# A minibinder against an LprI family protein

The target is a lysozyme inhibitor LprI family protein from Pseudomonadota, or possibly one domain of it. Its site is mostly helical, with a long helix offering both nonpolar and charged side chains and neighbouring helices adding a partly hydrophobic patch.

Target sequence: MHAKTSKALMAELTPARKKQLQTAQRLWLQYRDANCHFYADPDGGTAAGVAAADCVLQMTANRARELTGLR

Starting binder, 93 residues: DEDEDDEEEDDEEELEEAGEKLKKKLKKLLKKVKKILKKKAKKKNKKKKIPKPLLERLADRLEEVIEAVPEEPFPFEIETAVETFVKYLKKYV

Folding the sequences together gives this model.
């Protein structure tokens, strides 16, 4: 199945499937936050801050790409 | 200095493209982030200078995330990622 926009895909899901995806997304958000917070070491200075900031952006971009392809 | 005369609010009802509205909001924030990064690169007489290629990489990744907003089924999670990015930038960078 070629990728649809994520919004169009959501419109096609039954309520039960939407709930399953919302649950997975909620858990993924908790994981993203914990994973990237590990990089936000106050003793690590600028490099740690950059790593943490990059982490949230990279994980979010990757997740959006994954959801758009839903395979 | 400061723009107080923002866009036309209350002029028309918000349409329905929550993703497009969020993308506009985040692009305004992107401009502010670029100003912050430019100031941090300008602090070369301090020991808190950040390498310019690293700042450019961060800006590129932020723009990539913002461009994904219309295709994302959970656009407000992108908003929280950008808010967290700004928080880390201000606190640790």
């Amino acid at each position: 199945m070629h990728a649809k926009t994520s919004k169009a895909l959501m419109a096609e899901l039954t309520p039960a499937r939407k709930k399953q995806l919302q649950t997975a997304q909620r858990l993924w958000l908790q994981y993203r936050d914990a994973n990237c917070h590990f990089y936000a070491d106050p003793d690590g200075g600028t490099a740690a801050g950059v790593a943490a900031a990059d982490c949230v952006l990279q994980m979010t971009a990757n997740r959006a790409r994954e959801l758009t392809g839903l395979r | 200095d400061e723009d107080e005369d923002d866009e036309e609010e209350d002029d028309e009802e918000e349409l329905e493209e929550a993703g497009e509205k969020l993308k506009k909001k985040l692009k305004k924030l992107l401009k502010k982030v670029k100003k912050i990064l430019k100031k941090k690169a300008k602090k070369k007489n301090k020991k808190k200078k950040i390498p310019k290629p690293l700042l450019e990489r961060l800006a590129d990744r932020l723009e990539e995330v913002i461009e994904a907003v219309p295709e994302e089924p959970f656009p407000f999670e992108i908003e929280t990622a950008v808010e967290t990015f700004v928080k880390y930038l201000k606190k640790y960078v």

None of these binders has been made or tested, so every structure and outcome is a prediction. Each variant is compared with the reference, the best design so far. Target residues are always labelled as such, and all others belong to the binder.

## Helix 2 and the long target helix

Q: What does L58->I do in helix 2?

A: It is predicted to impair binding, so the starting design remains the reference. L58 rests against target V50 and D54, while the variant cannot be placed reliably. Isoleucine is similarly hydrophobic but branches nearer the backbone, which may suit this helical position less well.

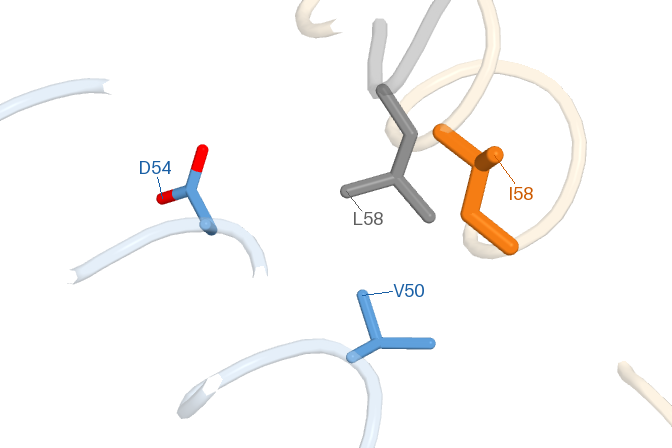
L58->I is shown with the old side chain gray, the new one orange, and target V50 and D54 blue. In every panel, a dashed line is a polar contact in that particular model; some don't hold up in repeat predictions, and the text doesn't count them.

Q: How do R61->F and L62->V fare, one turn further along?

A: The pair is predicted to impair binding greatly and is dropped. R61 forms a salt bridge with target D54 and lies against target L57 and Q58, while L62 also meets target L57. No dependable pose emerges. Phenylalanine cannot pair with a carboxylate, and valine has less reach than leucine, so either edit could be responsible.

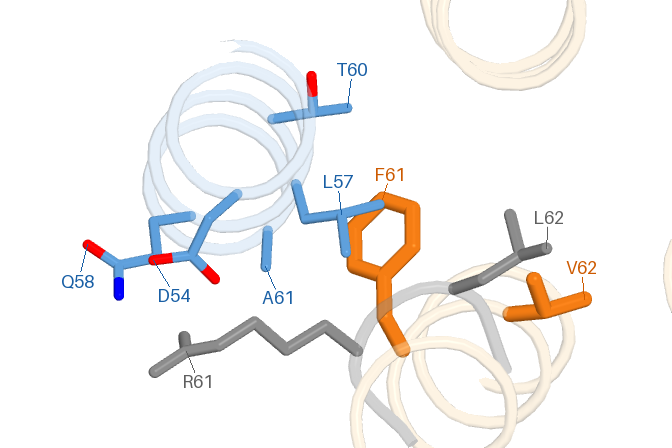
R61->F and L62->V appear beside target D54, L57 and Q58.

## The loops and outer contacts

Q: What follows from F74->S in a loop, with Y88->I and Y92->I in helix 3?

A: Binding is predicted to be severely impaired, and the reference stands. F74 nestles among target M10, L21, Q22, Q25 and L67. Y88 covers target A40, A52 and A53, and Y92 meets target A40 and G49. Removing these rings probably costs buried surface, but the variant's placement is uncertain and no edit can be singled out.

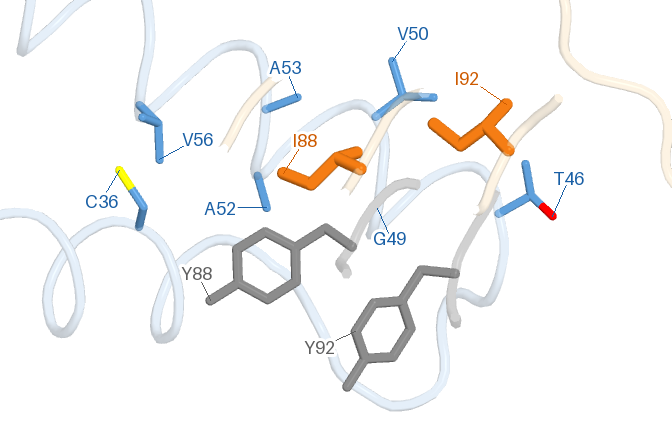
Y88->I and Y92->I are drawn with target G49, A52 and A53.

Q: What about E17->M in helix 1 together with E72->K in a loop?

A: This variant is predicted to impair binding sharply and is discarded. E17 has no lasting target contact, and E72 only grazes target S6, A64 and L67. The edits make the binder more positive, but without a trustworthy new pose, these faint contacts leave the loss unexplained.

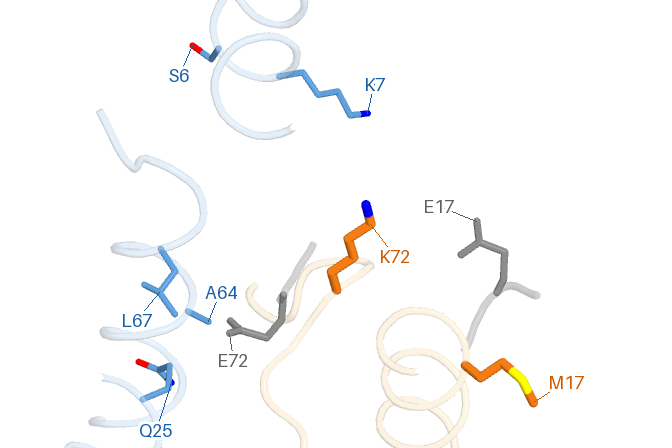
E72->K and E17->M are shown with target S6, A64 and L67.

Q: What happens with D5->E in helix 1 and the loop edits K47->E and E72->T?

A: They are predicted to improve binding, and all three enter the reference. Position 5 still has no steady contact, while position 47 now brushes target T46. The smaller, neutral T72 keeps a light touch on target S6 but leaves target A64 and L67. Such marginal changes do not reveal which edit helps.

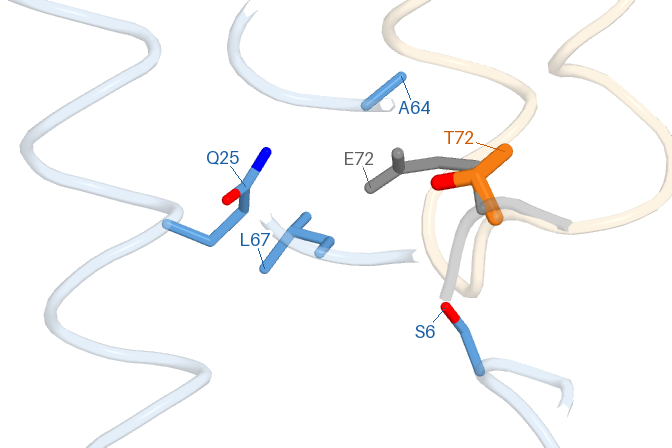
E72->T appears with target S6, A64 and L67.

## The central helices and their connecting loop

Q: How does binding respond to R61->Q in helix 2 and A81->E in helix 3?

A: It is predicted to be impaired, so neither edit is kept. The variant has no reliable pose. Glutamine cannot reproduce the salt bridge to target D54, and glutamate puts bulk and charge where A81 sits against target T60. Either could be costly.

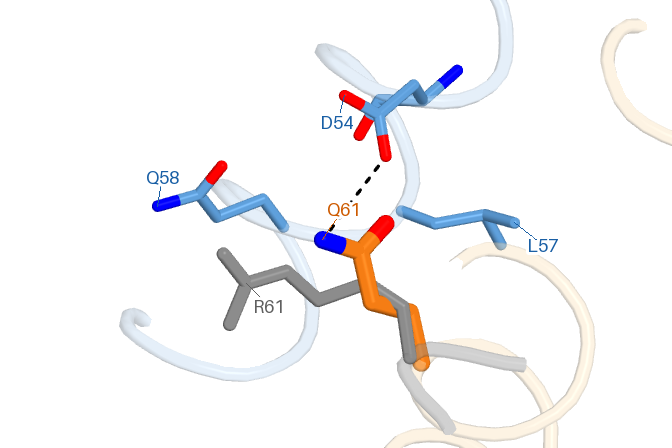
R61->Q is drawn beside target D54, L57 and Q58.

Q: What comes of P73->N and F74->Y in the loop, plus A81->W?

A: Together they are predicted to impair binding heavily, leaving the reference unchanged. P73 lies against target S6 and M10, F74 against target L21, Q25 and L67, and A81 against target T60. The new contacts are unresolved. Tryptophan may crowd the interface, and losing proline may loosen the loop, but the three effects cannot be separated.

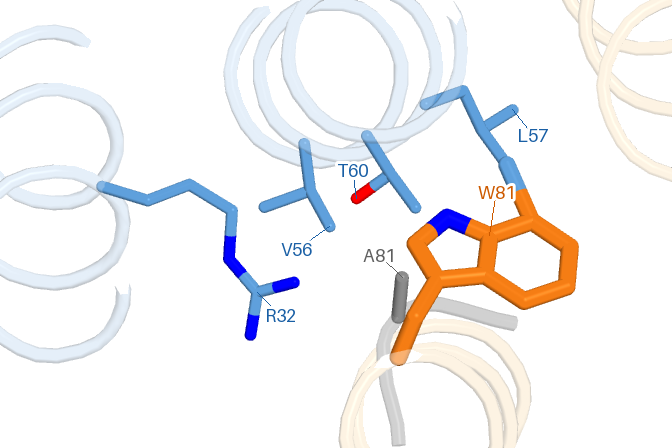
A81->W is shown among target R32, V56, L57 and T60.

Q: What is the effect of F85->W in helix 3 with the loop edits K49->H and V93->N?

A: The set is predicted to impair binding and is not retained. W85 meets target A53 and L57 as F85 does, and H49 newly skims target T46. N93 loses valine's contacts with target G49 and V50. Elsewhere, E64 and V65 leave target A61, F74 gains target Q22, and Y92 trades target P42 for target G45 and T46. Lost nonpolar packing may outweigh the gains.

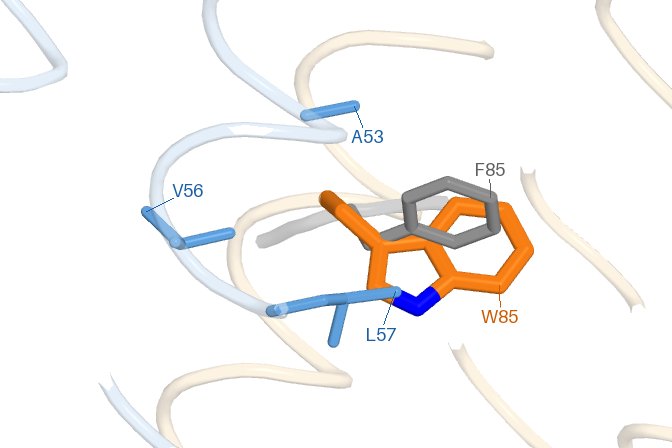
F85->W appears beside target A53, V56 and L57.

Q: How do R61->H and E71->N in helix 2 fare alongside F74->N?

A: Impaired binding is predicted, and the reference holds. H61 replaces the salt bridge to target D54 with a hydrogen bond. N71 stays against target T68 and adds a backbone hydrogen bond with target S6. The small, polar N74 loses the ring's contacts with target L21, Q25 and L67, a plausible cause that this variant does not isolate.

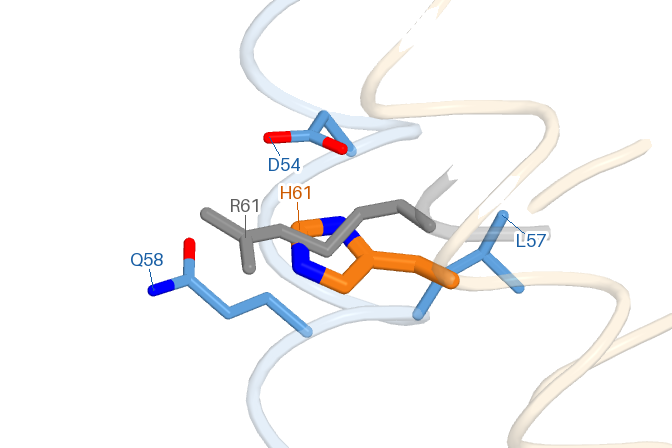
R61->H is shown with target D54, L57 and Q58.

Q: What if the loop edit E47->M accompanies R61->Y?

A: These edits are predicted to impair binding and are set aside. M47 merely brushes target T46, as E47 does. Y61 lies against target L57, Q58 and A61 but makes no bond to target D54. I50 also loses target T46, and Y92 loses target P42. Packing at position 61 seems a poor substitute for a polar bond.

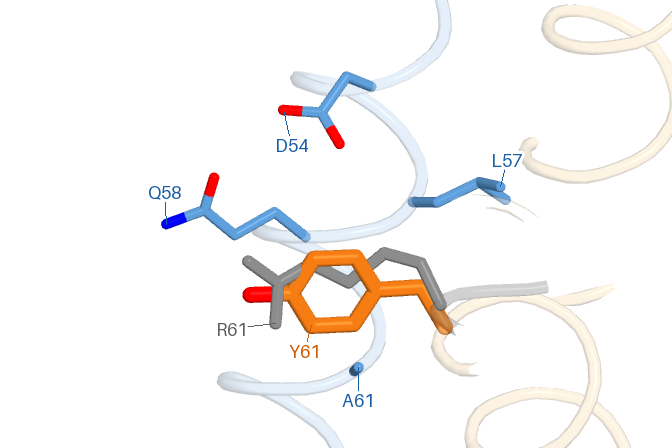
R61->Y is drawn with target D54, L57, Q58 and A61.

Q: What does E77->H do on its own in helix 3?

A: It is predicted to improve binding and joins the reference. Like glutamate, histidine hydrogen-bonds to target Q25, rests on target Q25 and L29, and has a backbone hydrogen bond with target R32. Further away, Y92 gains a hydrogen bond to the backbone of target A40. With local contacts unchanged, one possibility is that a mostly neutral ring suits this partly nonpolar spot better than a carboxylate.

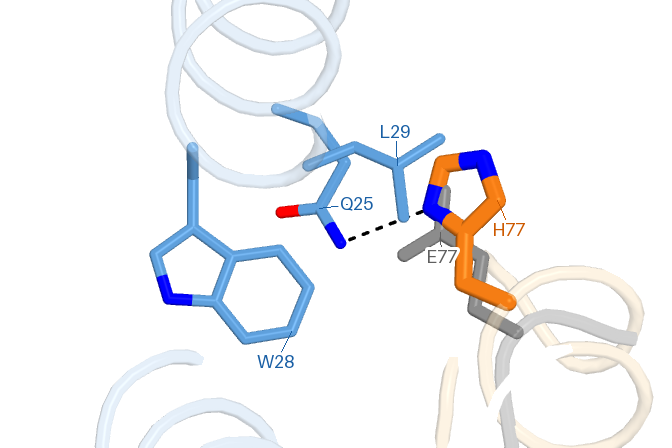
E77->H appears beside target Q25, W28 and L29.

## The rim near the target's N terminus

Q: What results from the charge reversal E12->R in helix 1?

A: Predicted binding is essentially unchanged, so the reference keeps E12. Glutamate grazes target K7 and A11, whereas arginine grazes only target A11. E47 gains a backbone hydrogen bond with target T46. Position 12 appears too peripheral for its charge to matter much.

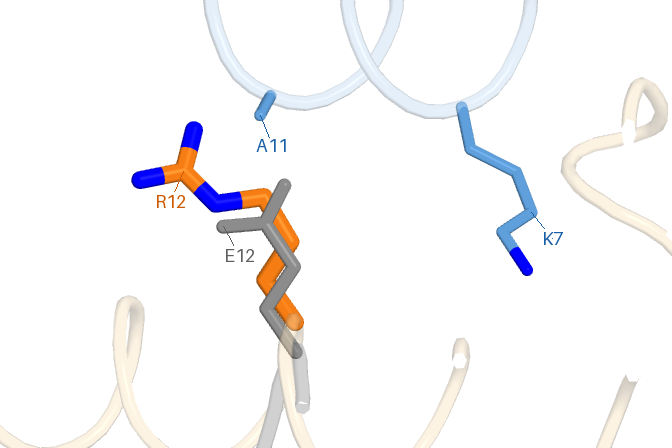
E12->R is shown near target K7 and A11.

Q: What do E16->Y in helix 1, L58->R and P73->L do together?

A: They are predicted to impair binding greatly, and none is carried forward. E16 only skims target K7, but L58 sits on target V50 and D54, and P73 on target S6, M10 and L67. No convincing pose is found. Arginine might fit poorly despite the nearby acid, or leucine might fail to hold the loop's shape as proline can.

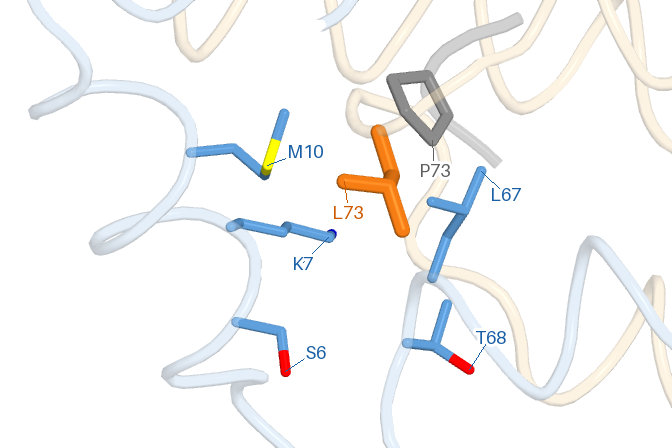
P73->L is drawn among target S6, M10 and L67.

Q: How does E71->M fare with A81->E and L89->M in helix 3?

A: Severely impaired binding is predicted, so the reference stays. E71 lightly touches target T5 and S6, A81 meets target T60, and L89 meets target A53. The variant's own contacts are uncertain. Every variant that enlarges A81 fares worse, suggesting limited room there, although each carries other edits.

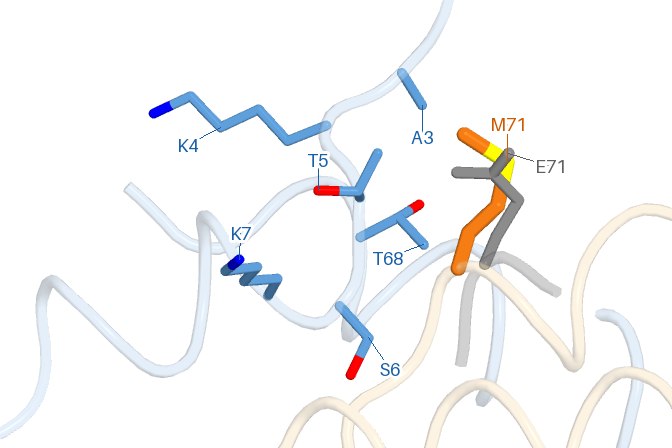
E71->M appears with target T5, S6 and T68.

## Helices 2 and 3 along the long target helix

Q: What happens when R61->H is paired with A68->M in helix 2?

A: The pair is predicted to improve binding, and this variant becomes the reference. H61 exchanges the salt bridge for hydrogen bonds to target D54 and Q58. Where A68 hardly reaches target A64, the longer methionine spreads over target A61, A64 and R65. V93 gains packing, while E64, V65 and Y88 each lose some. Filling space at 68 while keeping a polar bond at 61 may explain the gain, though neither edit is tried alone.

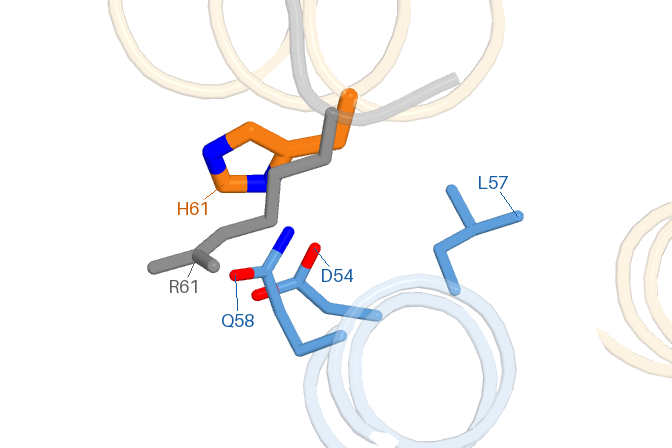
R61->H is drawn beside target D54, L57 and Q58.

Q: What follows from E16->L in helix 1, F74->Y in the loop and Y88->Q in helix 3?

A: Binding is predicted to improve, and the reference takes all three. Position 16 has no steady contact before or after. Y74 keeps a ring against target L21, Q25 and L67 but leaves target Q22. Q88 stays on target A53, swapping target A40 and A52 for target G49 and V50.

The whole pose also shifts. L15 now leans on target K7, I50 on target A47 and H61 on target D54, while L54 and L58 leave target V50 and H61 leaves target L57. The benefit may come from this reseating and cannot be assigned to one edit.

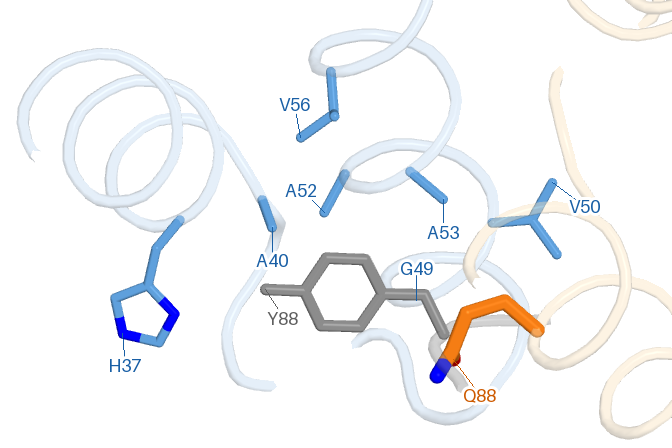
Y88->Q is shown with target A40, G49, V50, A52 and A53.

## The interface as a whole

The best design carries D5->E, E16->L, K47->E, R61->H, A68->M, E72->T, F74->Y, E77->H and Y88->Q. Together these are predicted to improve binding greatly over the start, and the interface is modelled with confidence.

Final sequence: DEDEEDEEEDDEEELLEAGEKLKKKLKKLLKKVKKILKKKAKKKNKEKKIPKPLLERLADHLEEVIEMVPETPYPFHIETAVETFVKQLKKYV

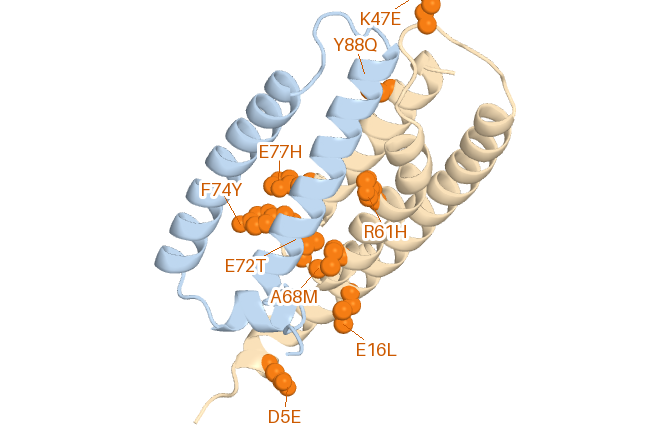
The final complex shows the target in pale blue and the binder in pale orange, with side chains that differ from the start as orange spheres.

Along the long target helix, the predictions favor nonpolar packing from L58, L62, V65, M68 and F85, with Q88 and Y92 covering the region around target V50. Beside this strip, they favor a polar bond from position 61 to target D54, supplied by arginine or histidine, while E64 pairs with target R65. On the neighbouring patch they favor P73, an aromatic ring at 74, and histidine at 77, the only edit predicted to help in isolation.

The predictions argue against isoleucine at 58. Less certainly, because those edits come in groups, they also argue against enlarging A81, replacing P73, putting a small polar residue at 74, or giving position 61 a ring that makes no polar bond to target D54.